Q: The target is a DUF7696 family protein from Xanthomonas, possibly just one domain of it: MTDDATEQQRRACEARHYLRQGYTDRASVTQLLARITQQLGVASATALHQEMRRQWECRAQWQQEQTR

The starting binder is an antibody Fv: VH: EVQLVESGPALVKPTQTLTLTCSFSGFSLSTGDYEVSWIRQPPGKALEWLALINNILGVDYITYSSSLKTRLTISKDTSKSQVVLTMTNMDPVDTATYYCARKDILGFSAPPGFDLWGRGTLVTVSS VL: QPVLTQPPSASGTPGQRVTISCSGSSSNIGAFDVSWYQQVPGTAPKLLIYGNNKRPSGVPDRFSGSKSATSASLAISGLQSEDEADYYCAAADGSSSYSRVFGGGTKLTVL

Predicted structure:
Amino acid sequence: MTDDATEQQRRACEARHYLRQGYTDRASVTQLLARITQQLGVASATALHQEMRRQWECRAQWQQEQTR
Amino acid sequence: EVQLVESGPALVKPTQTLTLTCSFSGFSLSTGDYEVSWIRQPPGKALEWLALINNILGVDYITYSSSLKTRLTISKDTSKSQVVLTMTNMDPVDTATYYCARKDILGFSAPPGFDLWGRGTLVTVSS
Amino acid sequence: QPVLTQPPSASGTPGQRVTISCSGSSSNIGAFDVSWYQQVPGTAPKLLIYGNNKRPSGVPDRFSGSKSATSASLAISGLQSEDEADYYCAAADGSSSYSRVFGGGTKLTVL
Repeated sequence: MTDDATEQQRRACEARHYLRQGYTDRASVTQLLARITQQLGVASATALHQEMRRQWECRAQWQQEQTR
Repeated sequence: EVQLVESGPALVKPTQTLTLTCSFSGFSLSTGDYEVSWIRQPPGKALEWLALINNILGVDYITYSSSLKTRLTISKDTSKSQVVLTMTNMDPVDTATYYCARKDILGFSAPPGFDLWGRGTLVTVSS
Repeated sequence: QPVLTQPPSASGTPGQRVTISCSGSSSNIGAFDVSWYQQVPGTAPKLLIYGNNKRPSGVPDRFSGSKSATSASLAISGLQSEDEADYYCAAADGSSSYSRVFGGGTKLTVL
């Protein structure tokens, strides 16, 4: 297991957090990415967006896991 | 009007490099709203996804089909509203109609599929 | 062989309900949303279903989608002659660098 795999799981959990908070429409995602860019820089914001997109596409898998 | 138009050679000889251009209008790749993919279809056969490019906050993101990645390069020129695909070492089995298609990537509640396709351009690879 | 498996053909008569299956694996349909595309011969594909079961604006409600485990299904009720087309399922696939995969396509004939 590489450091990249550990970081990927951290990013996945963070992405799920924001998706659960309702950041799913264009306006809310734009506001979130602007805030993350200001706080942590553009690299962090783009990585978060990519992971949120990935996690949204597979949301049925992890949303059901949380209810178990 | 929102559209994509593919252009490139209709005929390519084996071993040559194919260069295809997707010219788009009515939307932008500079704001991170959209992703453009290349997808091909051999005559009478299934669709095959090749590559994508998008831009999120000034950073380009590119992904290639794992089986073809050593032969493919995708790039964009946002000032010309173009996405370019090159595919090296063409072979007769690469004969296909090549499409570019876009996907909305900024929000997640909008349709996540390819909502706009070009009409396609047929590329024949023949000796 | 396509990663997602569809029957090569299907048929029905006007007014009937037909279904088209799409079989995948835990790395694609089992993990990610399914979309469906309609391709009328000689034209580019058109998005028909996204998010497993949702229709974009302009797609009639007689088209519906569903997913169970690693399989997806497109259903067309009230079949019409203009529904004669090729239909493709698609999904992300996480087994090889988060790529995109299509089914092999189903040719629907309206008798």

Where do they meet?

A: On a mostly helical surface that includes the target's Tyr23–Asp25 loop and is rich in arginine. Binder residues carry H: for heavy chain or L: for light, target residues have no prefix, and numbering is sequential along each chain. All structures and outcomes here are computed, with nothing measured.

Q: What does H:F108L do? In CDR-H3, H:Phe108 lies against the target's Leu19, Thr24, Val29, His49, Met52, Arg53 and Trp56.

A: The ranking hardly moves, so the starting design remains the current lead. Leucine loses Leu19, Val29 and His49 but keeps the rest, including backbone hydrogen bonds to Thr24 and Trp56. A smaller hydrophobic side chain apparently suffices.

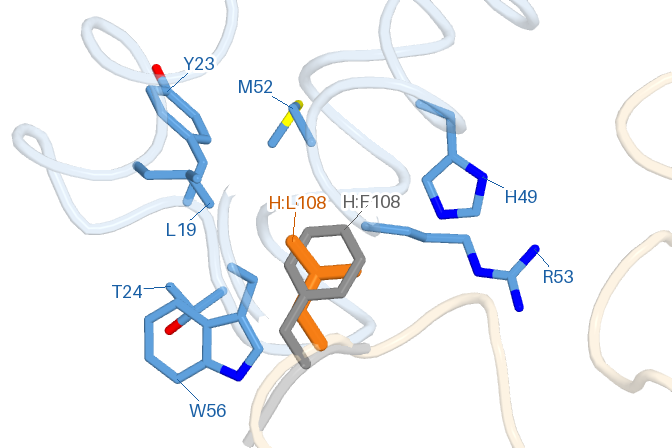
H:F108L near Leu19, Met52 and Trp56, with the old side chain gray, the new one orange and target residues blue. Here and below, any dashes link polar atoms that lie close in one sampled model; the discussion ignores those that don't recur across predictions.

Q: H:Asp33, in CDR-H1, forms a salt bridge with Arg26. What happens with H:D33A?

A: This variant ranks about level and is set aside. Alanine makes no lasting target contact, which suggests the bridge brings little net benefit.

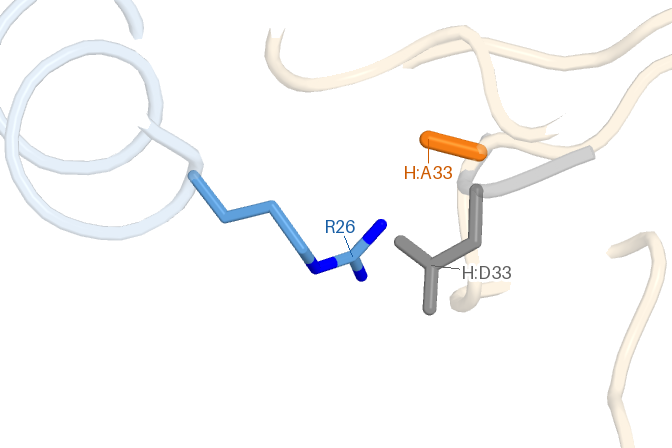
H:D33A beside Arg26.

Q: And L:A31L, where a CDR-L1 alanine grazes Glu57, Cys58 and Gln61?

A: The modelled interaction is essentially unchanged. Leucine only skims the same residues, so its extra bulk seems to find nothing to fill.

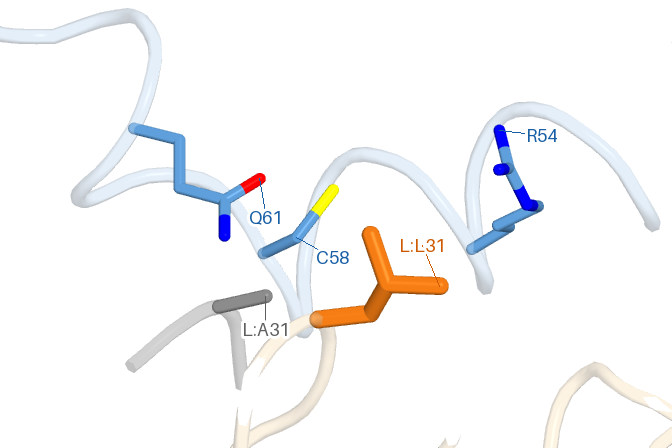
L:A31L with Arg54, Cys58 and Gln61.

Q: What about H:D33G, replacing the aspartate paired with Arg26 by glycine?

A: It ranks far higher and becomes the current lead. The glycine backbone hydrogen-bonds to Arg26, H:Tyr34 settles against that arginine, and H:Ile105 rests on His49. Alanine also removed the charge, without a gain, so glycine's small size or backbone freedom probably lets the loop fit better.

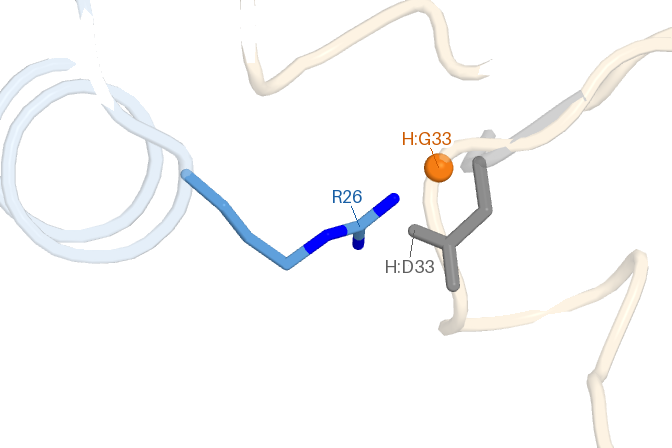
H:D33G next to Arg26.

Q: L:Gly51 in CDR-L2 only brushes Arg59. How does L:G51R fare?

A: The modelled interaction gets weaker, and the substitution is dropped. The new arginine sits near Arg59, making repulsion the likely cause. The salt bridge from L:Arg100 to Glu57 also disappears.

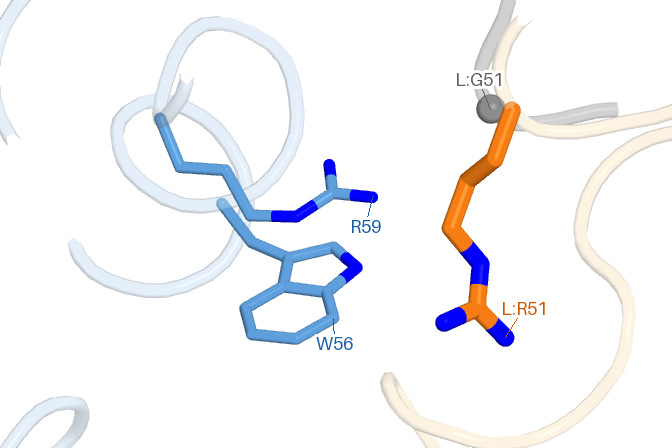
L:G51R with Trp56 and Arg59.

Q: Suppose H:G33D and L:A31R come together. The glycine hydrogen-bonds to Arg26, and the alanine lightly meets Glu57, Cys58 and Gln61.

A: That variant ranks far lower, so the current lead stands. Aspartate restores its bridge to Arg26 and L:Arg31 makes a backbone hydrogen bond with Cys58, but H:Glu35 loses its bridge to Arg53. Undoing the helpful glycine plausibly explains much of the fall, though the arginine's share is unknown.

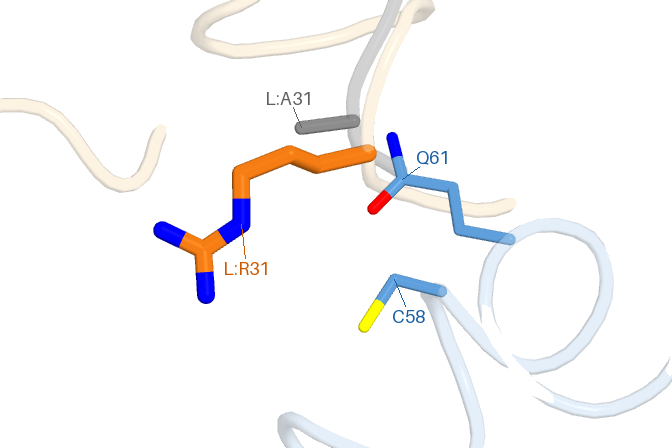
L:A31R near Cys58 and Gln61.

Q: In CDR-L1, L:Asp33 has a salt bridge to Arg59 and a backbone hydrogen bond with Glu57. What comes of L:D33S?

A: It ranks lower and is not kept. Serine loses both bonds and retains only a faint contact with Glu57, while the H:Glu35 bridge to Arg53 goes too. This acid appears to anchor the light chain.

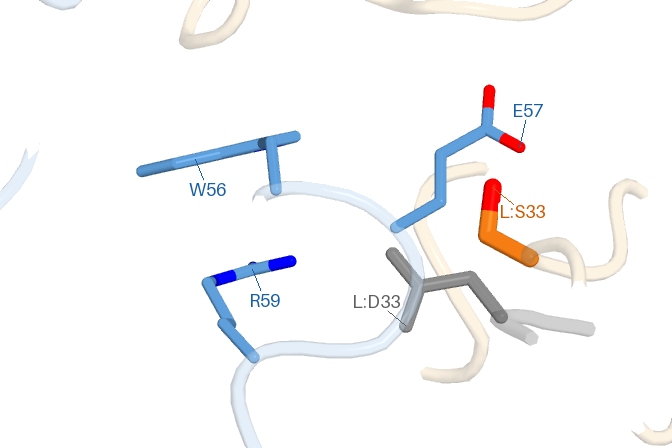
L:D33S with Trp56, Glu57 and Arg59.

Q: What about H:S109P? This CDR-H3 serine hydrogen-bonds to the backbone of Thr24 through both its own backbone and its side chain.

A: The modelled interaction gets much weaker, and serine stays. Proline merely grazes Thr24, Asp25 and Trp56. It has neither an amide hydrogen nor a hydroxyl to donate, and its ring restricts the backbone, which likely undoes the pairing with the target loop.

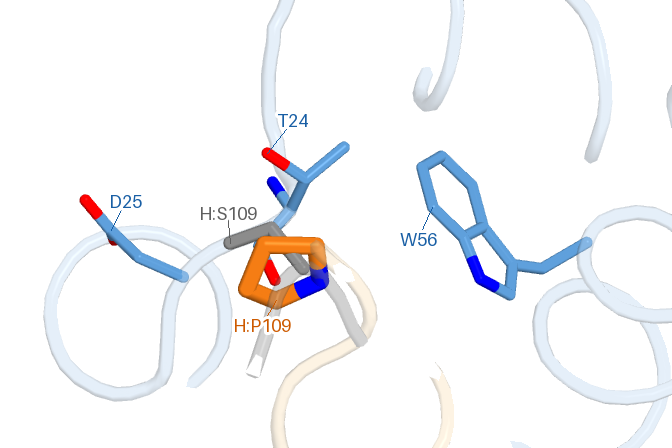
H:S109P beside Thr24, Asp25 and Trp56.

Q: How do H:I56L and L:Y98F work out together? The CDR-H2 isoleucine contacts His49, and the CDR-L3 tyrosine lies against Gln50 and Arg53.

A: The pair ranks higher, and both enter the current lead. Leucine keeps His49, while phenylalanine keeps its partners and adds Arg54. Elsewhere, H:Lys103 gains a bridge to Glu57, and H:Gly33 loses its bond to Arg26. A ring without the hydroxyl may sit better along the arginines' carbon chains, but neither substitution can be credited alone.

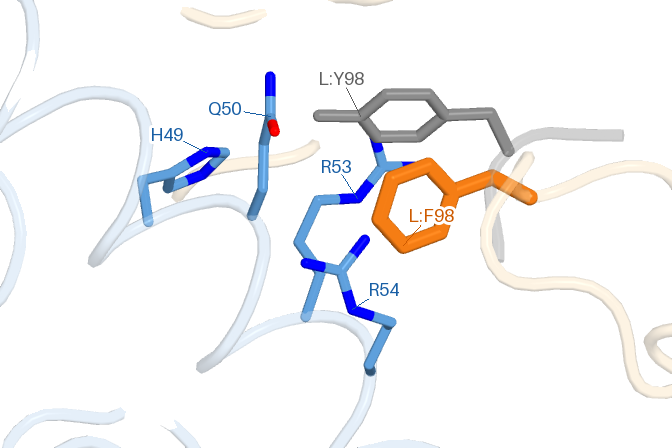
L:Y98F among His49, Gln50, Arg53 and Arg54.

Q: H:Pro111 in CDR-H3 has no persistent contact with the target. Does H:P111A matter?

A: The modelled interaction gets stronger, and this is carried forward. Alanine makes no steady contact either, but H:Ser109 now leans on Trp56. The effect is presumably indirect, perhaps because removing the proline ring lets the loop adjust.

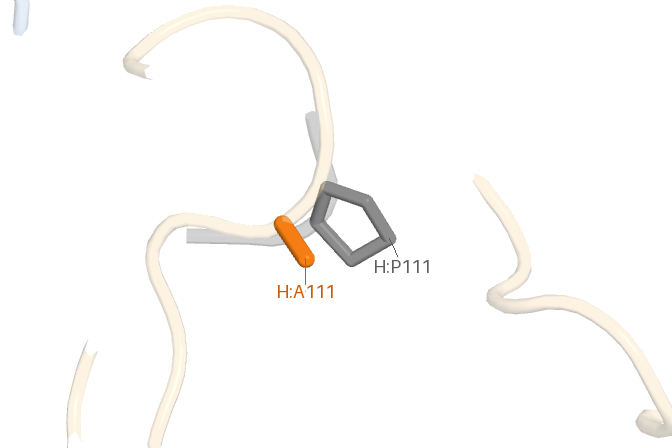
H:P111A, with no target residue close enough to be drawn.

Q: And H:G107N, at a CDR-H3 glycine that skims Thr24, Asp25 and Arg26?

A: The ranking is much the same, so glycine is retained. Asparagine rests against Arg26, but that contact evidently adds little.

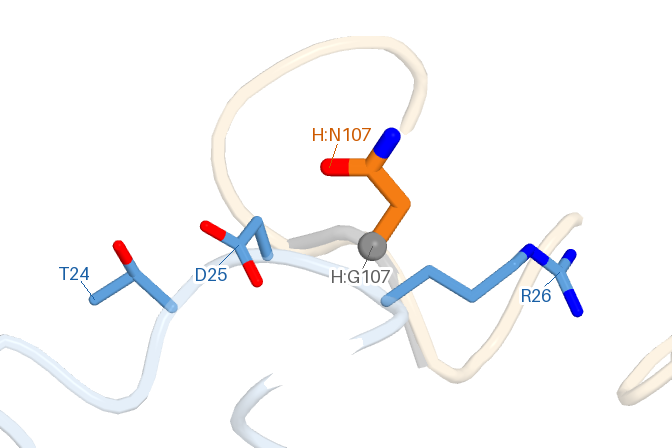
H:G107N near Thr24, Asp25 and Arg26.

Q: L:Phe32 in CDR-L1 covers Glu57 and Cys58. What does L:F32Y change?

A: Very little: it ranks alongside the current lead without displacing it. Tyrosine keeps the same contacts, suggesting the ring does the work and the hydroxyl is simply tolerated.

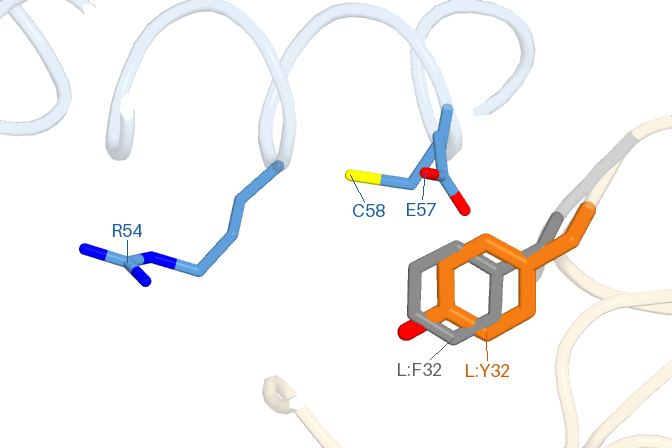
L:F32Y with Arg54, Glu57 and Cys58.

Q: Take H:F108Q with L:A31Q. The phenylalanine nestles among Leu19, Val29, His49, Met52, Arg53 and Trp56, while the alanine brushes Glu57, Cys58 and Gln61.

A: This ranks far lower, and neither is kept. H:Gln108 loses the pocket contacts and backbone bonds, only grazing Thr24 and Trp56, while L:Gln31 lies against Gln61. A polar amide in a largely hydrophobic pocket is the likelier cause, consistent with leucine being tolerated there, although the two substitutions are not separated.

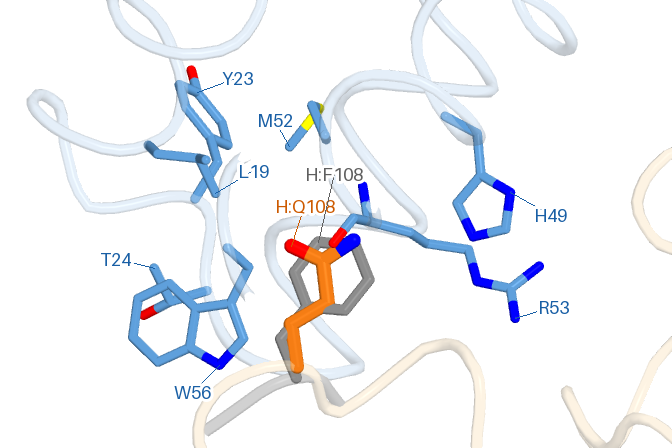
H:F108Q with Leu19, Thr24, Met52 and Trp56.

Q: What of L:G30E, where a CDR-L1 glycine just reaches Gln61?

A: The modelled interaction holds steady, and the current lead is unchanged. Glutamate also has only a glancing contact with Gln61, and its charge finds no target partner.

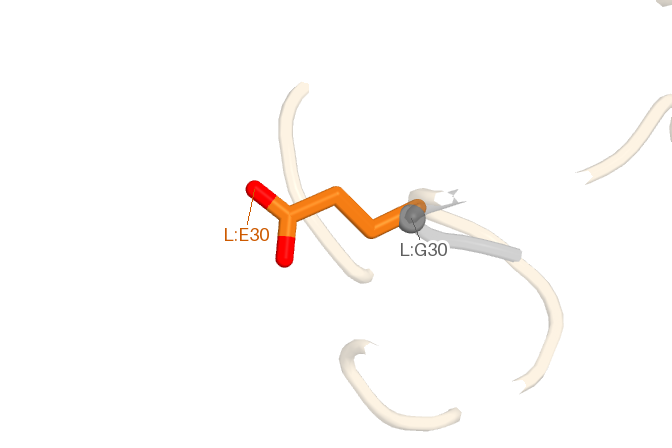
L:G30E, with no target residue near enough to be shown.

Q: H:Gly33 now only skims Arg26. How does H:G33E do?

A: It ranks lower, so glycine stays. Glutamate forms a salt bridge with Arg26, but neighbouring H:Gly32 loses its backbone hydrogen bond to that arginine. As with aspartate and alanine, a side chain here seems to hinder the loop's close fit.

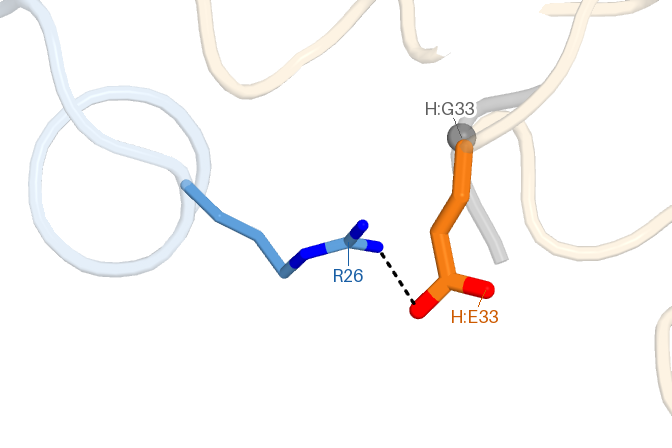
H:G33E beside Arg26.

Q: And L:G51N, at the glycine on the fringe of Arg59?

A: There is no real shift in ranking, and it is not adopted. Asparagine lightly touches Trp56 and Arg59. Tolerance of this neutral side chain suggests that arginine's problem was its charge, or possibly its length.

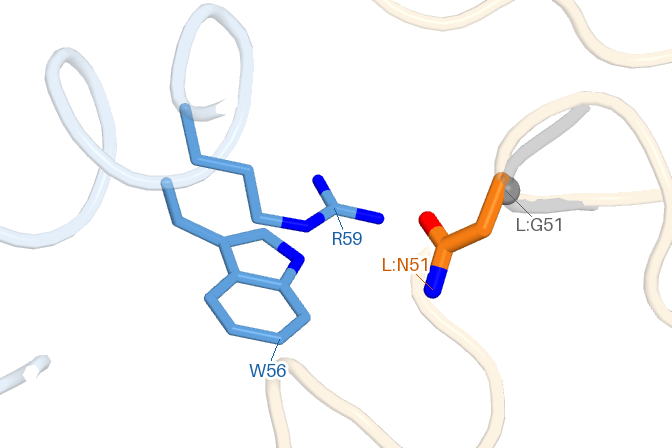
L:G51N near Trp56 and Arg59.

Q: Which design comes out best overall?

A: The one carrying H:D33G, H:I56L, H:P111A and L:Y98F. It ranks far higher than the start, and its interface is predicted with confidence. Its sequence is: VH: EVQLVESGPALVKPTQTLTLTCSFSGFSLSTGGYEVSWIRQPPGKALEWLALINNLLGVDYITYSSSLKTRLTISKDTSKSQVVLTMTNMDPVDTATYYCARKDILGFSAAPGFDLWGRGTLVTVSS VL: QPVLTQPPSASGTPGQRVTISCSGSSSNIGAFDVSWYQQVPGTAPKLLIYGNNKRPSGVPDRFSGSKSATSASLAISGLQSEDEADYYCAAADGSSSFSRVFGGGTKLTVL

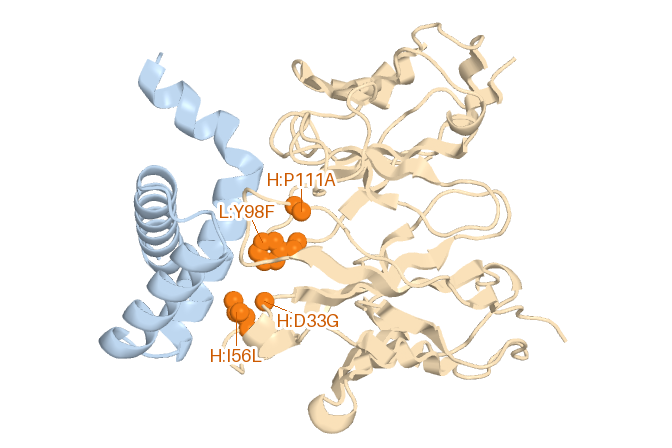
The final complex, with the target pale blue, the binder pale orange and side chains that differ from the start as orange spheres.

Q: So what does this target want from a binder?

A: The predictions favor a hydrophobic side chain at H:108, phenylalanine or leucine, in the pocket by Met52 and Trp56, with H:Ser109 hydrogen-bonding to the Thr24 backbone. They favor glycine at H:33, near Arg26, and alanine over proline at H:111.

An acid is preferred at L:33, facing Arg59. The best model also pairs H:Asp104 with Arg26, H:Glu35 with Arg53 and L:Arg100 with Glu57, though none of those is varied directly. Either phenylalanine or tyrosine suits L:32, and H:Leu56 and L:Phe98 are favored as a pair, against His49 and Gln50, Arg53 and Arg54 respectively.

The predictions argue against proline at H:109, arginine at L:51, an acid at H:33 and probably a polar side chain at H:108. An added salt bridge is not automatically a gain on this arginine-rich surface, where the fit of the loops appears to matter as much as charge.